Engineer: The target is a Chryseobacterium peptidase: MTKINITAKIEKNGESFLFYINIFNISEETLKFNLSNNTGGLARETIHLYDKNKNRLNKGVSYMTPINNVTSLTSIETGESTQVILKANLEEIENDLFLEFKGANFNVKKDKTYYFQIEYLDTKSDMIPFNID

The starting nanobody, numbered sequentially rather than by an antibody scheme, is: QVQLQESGGGLEQPGGSLRLSCATSGVAVSRLDVGWYRQAPGKQRELVATFSRYGETDYADFVEGRFTISRDNAKNTVYLQMNGLRPEDTAVYYCHAALKISVGGGFLHYWGQGTQVTVSS

Here is the predicted structure of the unmutated complex.
């Protein structure tokens, strides 16, 4: 069976957040993944956000046509890993604040803690806390 | 109301170049997420390139460095420079724009009429 482990680290950079996602191949065979977010598909399909009480937030979708036409896959050898970086921007519109990934967005509040989680191929990362200041 | 007008399509030889333009009106183009999509006969519409309202660009993998998306705020226009054209690039190319609204994390979506690009072998 294909087995992976997923971890994440979050860095704030001004009004932006960088989500460093590491995918580890813990199986005995080479694995191939579609890890592109050029069309927003990875973010849309994999990101979960939770409030401080671990209730899942609704996910907004920013592009009309999700594309599964990626022609290249990332290969990860047994015991190796790869990193994907997803960026989000904070944007205030009227009285609402959004954490905007390419392909997905979430309505958030200032001075609140949220949890980030990636789910890919039925494997979930830990919930990683971060603050919106 | 936001309106989009594509231009610049045409017939080209493999290896040739075209520049597509998406003239926008009704809102400053800098407030929009703009994307180029294409649809070949018998195929589904697919994303080619995006230029976000944050100034960030992205490309579909099949572009392979041949196309460049750019924005000119003064002319309220987004461009797609297409180099190294191939027969498989033959399609109707559409400009799309999304305007962020506060309700439900939603967007208002606008499409141009499309411009034909034909690359004959």
């Amino acid at each position: 069976m294909t087995k992976i482990n997923i971890t994440a680290k979050i860095e704030k950079n001004g009004e932006s957040f960088l989500f460093y996602i590491n995918i580890f191949n813990i199986s005995e065979e080479t694995l191939k993944f579609n890890l592109s977010n050029n069309t927003g598909g990875l973010a849309r399909e994999t990101i979960h956000l939770y409030d401080k009480n671990k209730n899942r937030l609704n996910k907004g979708v920013s592009y009309m046509t999700p594309i599964n036409n990626v022609t290249s896959l990332t290969s990860i050898e047994t015991g190796e890993s790869t990193q994907v970086i997803l960026k989000a921007n904070l944007e205030e519109i009227e009285n609402d604040l959004f954490l905007e990934f390419k392909g997905a967005n979430f309505n958030v509040k200032k001075d609140k803690t949220y949890y980030f989680q990636i789910e890919y191929l039925d494997t979930k990362s830990d919930m990683i806390p971060f603050n919106i200041d | 109301q936001v309106q989009l007008q594509e231009s610049g399509g045409g017939l080209e030889q493999p290896g040739g170049s075209l520049r597509l333009s998406c003239a926008t009106s009704g809102v400053a183009v800098s407030r929009l997420d703009v994307g180029w999509y294409r649809q070949a006969p018998g195929k589904q519409r697919e994303l080619v390139a995006t230029f976000s309202r944050y100034g960030e660009t992205d490309y579909a993998d099949f572009v392979e460095g041949r196309f460049t998306i750019s924005r000119d705020n003064a002319k309220n226009t987004v461009y797609l420079q297409m180099n190294g054209l191939r027969p498989e690039d033959t399609a109707v190319y559409y400009c799309h724009a999304a305007l962020k609204i506060s309700v439900g994390g939603g967007f208002l979506h606008y499409w141009g009429q499309g411009t034909q690009v034909t690359v004959s072998s």

Analyst: All structures and binding effects here are computed predictions, not experimental findings.

Engineer: Evaluate changing the binder's lysine 100 to tyrosine, in CDR3. The starting design has no reliable pose to show what it touches.

Analyst: Predicted affinity decreases. This candidate's pose is also uncertain, so contacts offer no explanation.

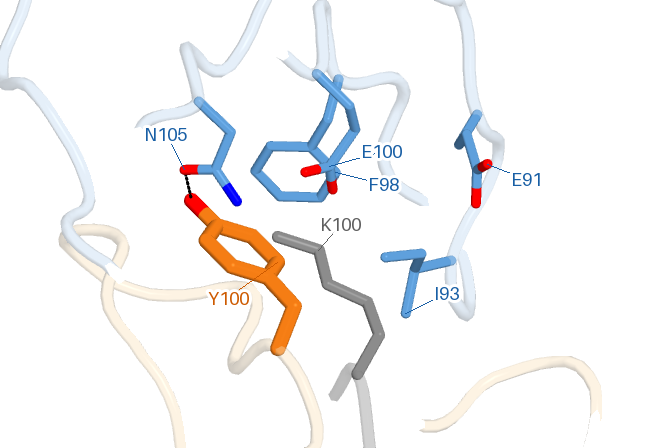
Lysine 100 to tyrosine near target Ile93, Phe98 and Glu100, with the old side chain gray, the new orange and target residues blue. Here and below, any dashes link polar atoms that lie close in one sampled model; the text goes by what most predictions agree on, which may be fewer bonds.

Engineer: Take aspartate 58 to histidine and tyrosine 59 to arginine in CDR2, with isoleucine 101 to valine in CDR3, all without known contacts. Improvement or regression?

Analyst: A predicted regression, again without a dependable pose.

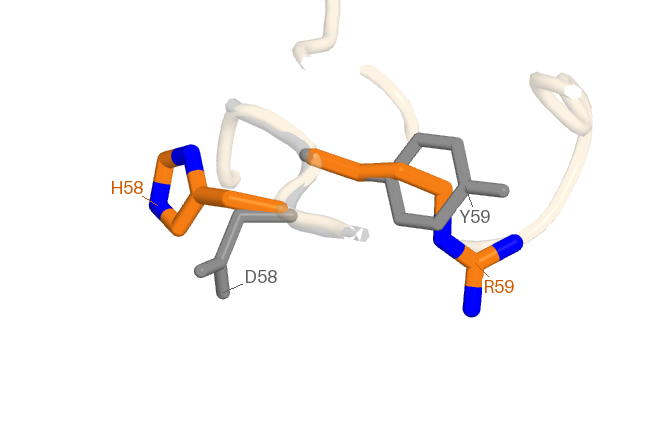
Aspartate 58 to histidine and tyrosine 59 to arginine, with no target residue close enough to draw.

Engineer: What would you anticipate from isoleucine 101 to phenylalanine, serine 102 to histidine and glycine 105 to glutamine, in the still unplaced CDR3?

Analyst: A decline in predicted binding, attributable to no single change. The starting design remains the baseline.

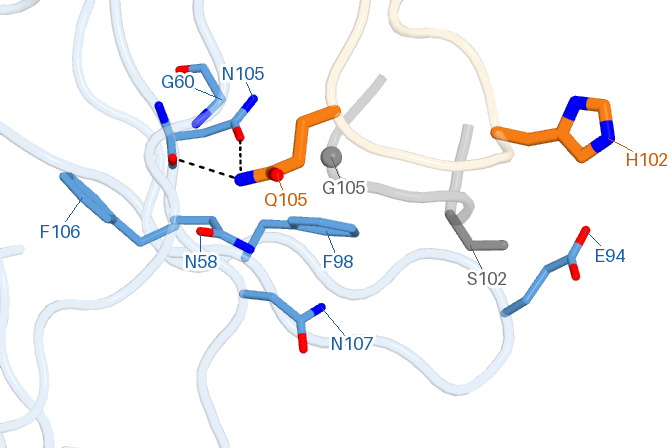
Glycine 105 to glutamine and serine 102 to histidine, near target Asn58, Glu94 and Phe98.

Engineer: How's binding affected by glutamate 56 to aspartate in CDR2, where contacts are likewise unknown?

Analyst: Positively, in the prediction, making this the baseline. A credible pose appears, with Asp56 forming a salt bridge to target Lys87. The shorter side chain may position the same charge better.

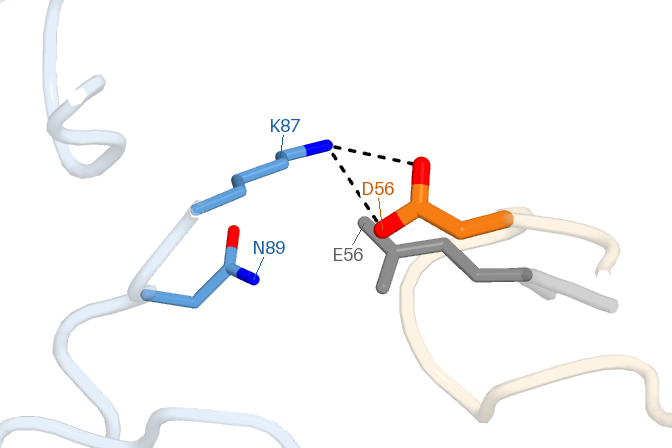
Glutamate 56 to aspartate, beside target Lys87 and Asn89.

Engineer: Any benefit from valine 103 to arginine? This CDR3 valine makes no lasting target contact.

Analyst: No predicted benefit, no harm, so valine stays. Arginine finds no partner either, which may explain the indifference, although binder Tyr37 loses its packing against target Ile67.

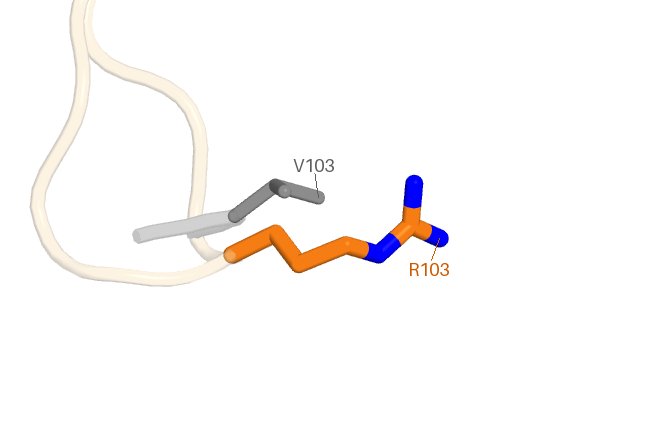
Valine 103 to arginine, with no target residue close enough to draw.

Engineer: Evaluate tyrosine 54 to histidine in CDR2. The tyrosine rests against target Asn89 and Glu91, hydrogen bonding to the latter.

Analyst: Predicted affinity decreases, and the pose becomes uncertain. The smaller ring may not reproduce tyrosine's reach in this arrangement.

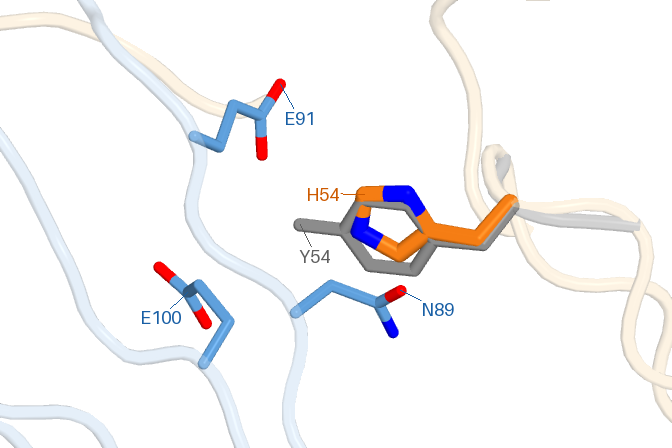
Tyrosine 54 to histidine, overlaid on the baseline pose beside target Asn89, Glu91 and Glu100.

Engineer: Starting from those same contacts, is tyrosine 54 to asparagine an improvement or a regression?

Analyst: A large predicted regression, with no trustworthy pose. Asparagine can hydrogen bond but fares worse than histidine, suggesting that ring packing matters here.

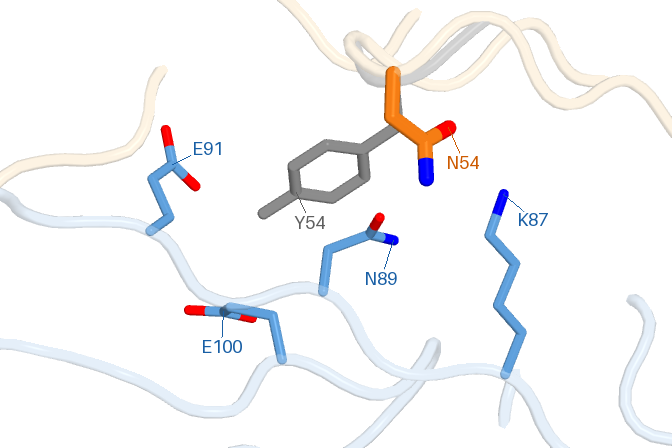
Tyrosine 54 to asparagine, overlaid on the baseline pose near target Lys87, Asn89 and Glu91.

Engineer: What would you expect from serine 102 to lysine? The serine touches target Ile93 and hydrogen bonds to Glu94.

Analyst: Essentially no change in predicted binding, so the baseline stands. Lysine keeps the Ile93 contact without the hydrogen bond. Gains and losses elsewhere may cancel: the framework picks up target Thr65 and Pro66, while binder Lys100 loses packing against target Phe98 and Glu100.

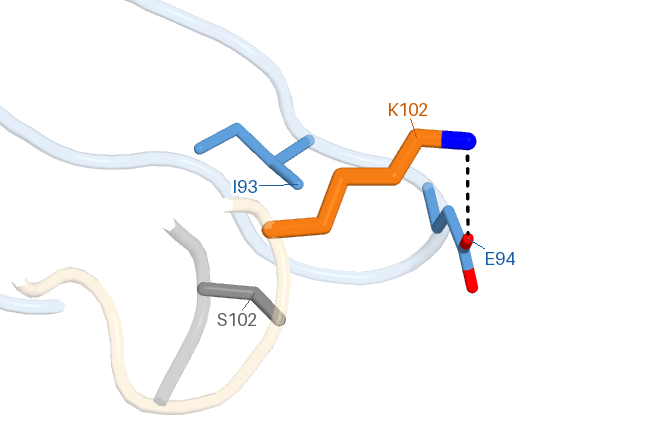
Serine 102 to lysine, in the candidate's pose beside target Ile93 and Glu94.

Engineer: How's binding affected by glycine 105 to isoleucine? The glycine's backbone hydrogen bonds to target Asn105.

Analyst: Very negatively, by prediction, and no reliable pose remains. A branched side chain may crowd the target or disfavor a backbone shape that glycine allows.

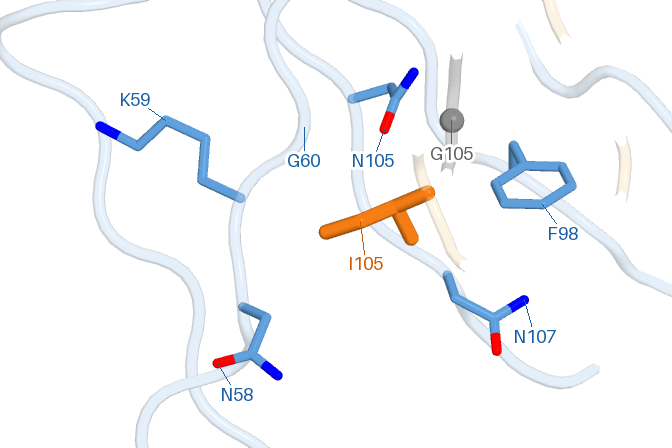
Glycine 105 to isoleucine, near target Asn58, Phe98 and Asn105.

Engineer: Any benefit from combining tyrosine 54 to histidine, glycine 105 to tyrosine and glycine 106 to glutamate? The first two positions contact target Asn89, Glu91 and Asn105; the third has no steady partner.

Analyst: None. It's a major predicted liability, leaving the pose unresolved. Positions 54 and 105 are each sensitive alone, but their shares here cannot be separated.

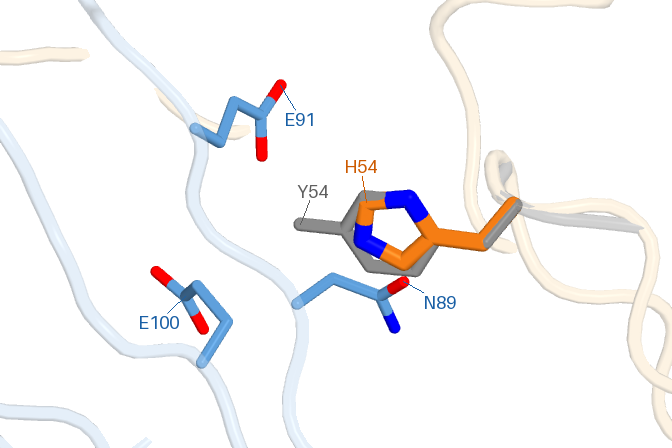
Tyrosine 54 to histidine, overlaid on the baseline pose near target Asn89, Glu91 and Glu100.

Engineer: Evaluate arginine 53 to lysine, tyrosine 59 to methionine and glycine 104 to serine. In CDR2, Arg53 forms salt bridges with target Glu91 and Glu100, and Tyr59 has a backbone hydrogen bond to target Asn38. Binder Gly104 grazes target Gly60.

Analyst: Predicted affinity decreases, and the placement becomes doubtful. Lysine may span two carboxylates less well than arginine's broad guanidinium group, though the other changes could also be responsible.

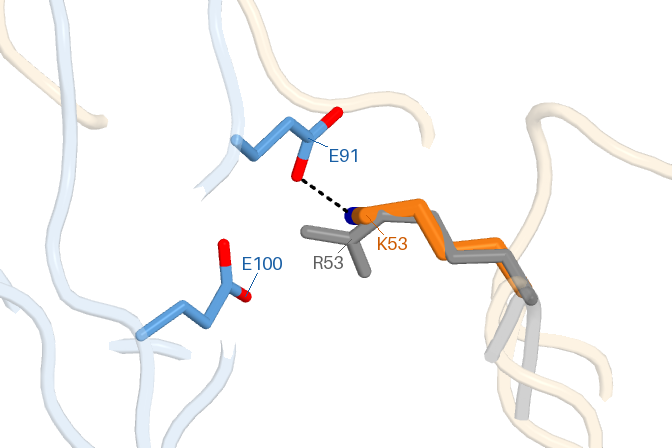
Arginine 53 to lysine, beside target Glu91 and Glu100.

Engineer: Consider tyrosine 54 to histidine, lysine 100 to leucine and leucine 108 to glutamate. Tyr54 meets target Asn89 and Glu91. Lys100 lies against target Ile93, Phe98 and Glu100, forming a salt bridge with the last. CDR3's Leu108 has no stable contact. Improvement or regression?

Analyst: A predicted improvement, and all three enter the baseline. The pose shifts: Leu100 packs against target Ile93 and Phe98, His54 brushes target Glu91 and Glu100, and Glu108 has no partner. Binder Asp33 and Tyr37 gain hydrogen bonds to target Ser62 and the Met64 backbone, while those to target Asn69 and Lys102 disappear. Leucine plausibly suits the hydrophobic patch, but no change earns sole credit. Histidine's earlier penalty may be outweighed or depend on the pose.

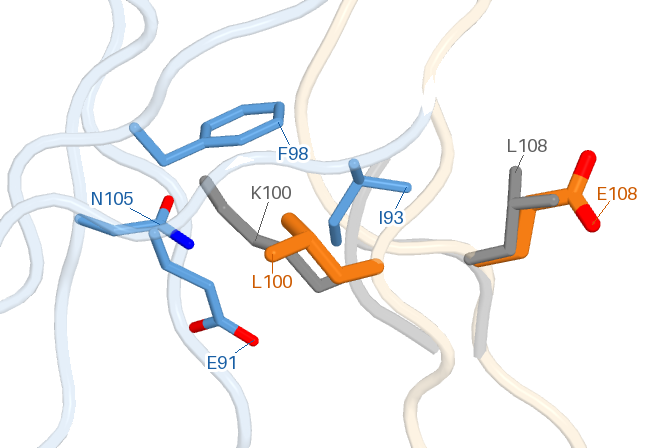
Lysine 100 to leucine and leucine 108 to glutamate, in the candidate's pose with target Ile93, Phe98 and Asn105.

Engineer: What would you anticipate from glycine 105 to tyrosine alone? The glycine now just reaches target Phe98.

Analyst: A steep predicted decline. Tyrosine only skims target Asn58, Lys59, Gly60 and Asn105, while hydrogen bonds to target Ser62 and Thr39 are lost, along with binder Leu47's packing against target Tyr63. Bulk here seems to unsettle the wider interface.

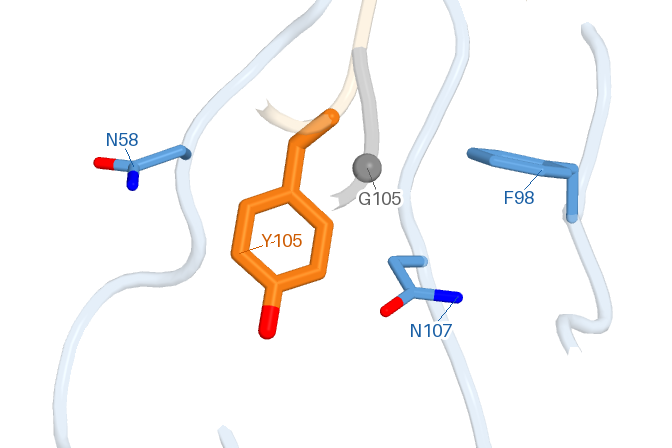
Glycine 105 to tyrosine, near target Asn58, Phe98 and Asn107.

Engineer: How's binding affected by phenylalanine 107 to alanine? This CDR3 ring covers target Gly60, Val61, Ser62 and Asn105.

Analyst: Positively, as modelled, so alanine joins the baseline. It keeps only the Gly60 contact, and binder Leu100 leaves target Ile93. However, CDR1's Arg31 now packs against Ile93 and forms a salt bridge with target Glu94, and binder Arg53 hydrogen bonds to target Asn105. Removing a large ring from this fairly polar surface may let the other loops settle better.

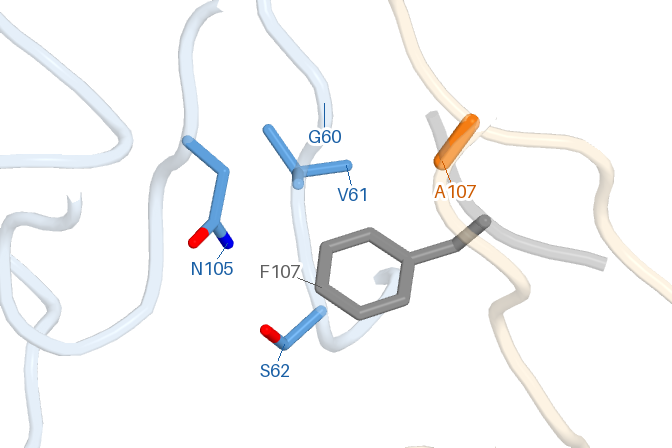
Phenylalanine 107 to alanine, beside target Gly60, Val61, Ser62 and Asn105.

Engineer: Any benefit from leucine 99 to isoleucine, glycine 105 to tyrosine and alanine 107 to phenylalanine, all in CDR3? Leu99 lacks a steady partner, Gly105 lightly touches target Asn58 and Asn107, and Ala107 meets target Gly60.

Analyst: None. It's a severe predicted liability. The pose moves, and Phe107 regains target Val61, Ser62 and Asn105, but neither Ile99 nor Tyr105 holds a contact. Binder Arg31 loses both partners, and Asp33 its hydrogen bond. That fits the separate results for bulk at 105 and 107.

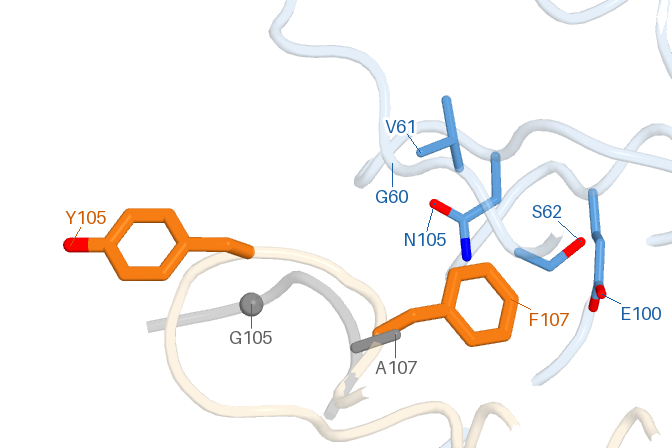
Alanine 107 to phenylalanine and glycine 105 to tyrosine, in the candidate's pose with target Val61, Ser62 and Asn105.

Engineer: Evaluate aspartate 33 to asparagine, leucine 100 to phenylalanine and serine 102 to aspartate. CDR1's Asp33 hydrogen bonds to target Ser62 and touches Tyr63. Leu100 sits against target Phe98 and Asn105, and Ser102 against target Asp96.

Analyst: Predicted affinity decreases sharply, with no convincing pose. Repulsion from target Asp96, crowding by phenylalanine or altered bonding to Ser62 could each contribute.

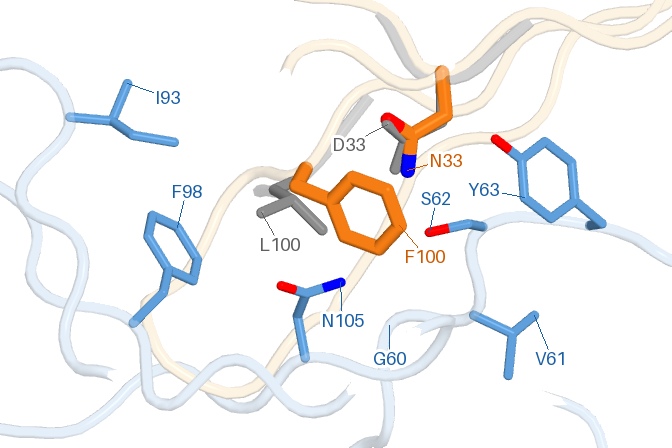
Aspartate 33 to asparagine and leucine 100 to phenylalanine, overlaid on the baseline pose near target Ser62, Tyr63 and Phe98.

Engineer: Which design is best overall?

Analyst: The one carrying glutamate 56 to aspartate, tyrosine 54 to histidine, lysine 100 to leucine, leucine 108 to glutamate and phenylalanine 107 to alanine. Its predicted binding is far better than the start's, with moderate confidence in the interface: QVQLQESGGGLEQPGGSLRLSCATSGVAVSRLDVGWYRQAPGKQRELVATFSRHGDTDYADFVEGRFTISRDNAKNTVYLQMNGLRPEDTAVYYCHAALLISVGGGAEHYWGQGTQVTVSS

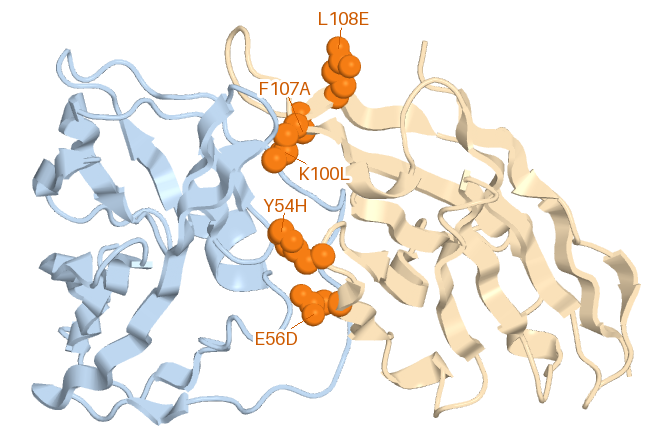
The final complex, with the target pale blue, the binder pale orange and side chains differing from the start as orange spheres.

Engineer: What does this target want from a binder?

Analyst: The predictions favor positive charge and hydrogen bond donors facing its acidic residues: binder Arg53 and His54 at target Glu91 and Glu100, and binder Arg31 at target Glu94. Binder Asp58 pairs with target Lys102, and binder Asp33 bonds to target Ser62. Aspartate is favored over glutamate at binder position 56, though its early salt bridge is absent from the final interface.

Nonpolar packing comes from binder Leu100 against target Phe98, framework Leu47 against target Tyr63 and Ile67, and framework Tyr37 and Trp111 around target Met64.

In CDR3, the predictions favor glycine at 105 and alanine at 107. They argue against bulk at either position, against losing the ring at binder position 54 and, more tentatively, against negative charge beside target Asp96.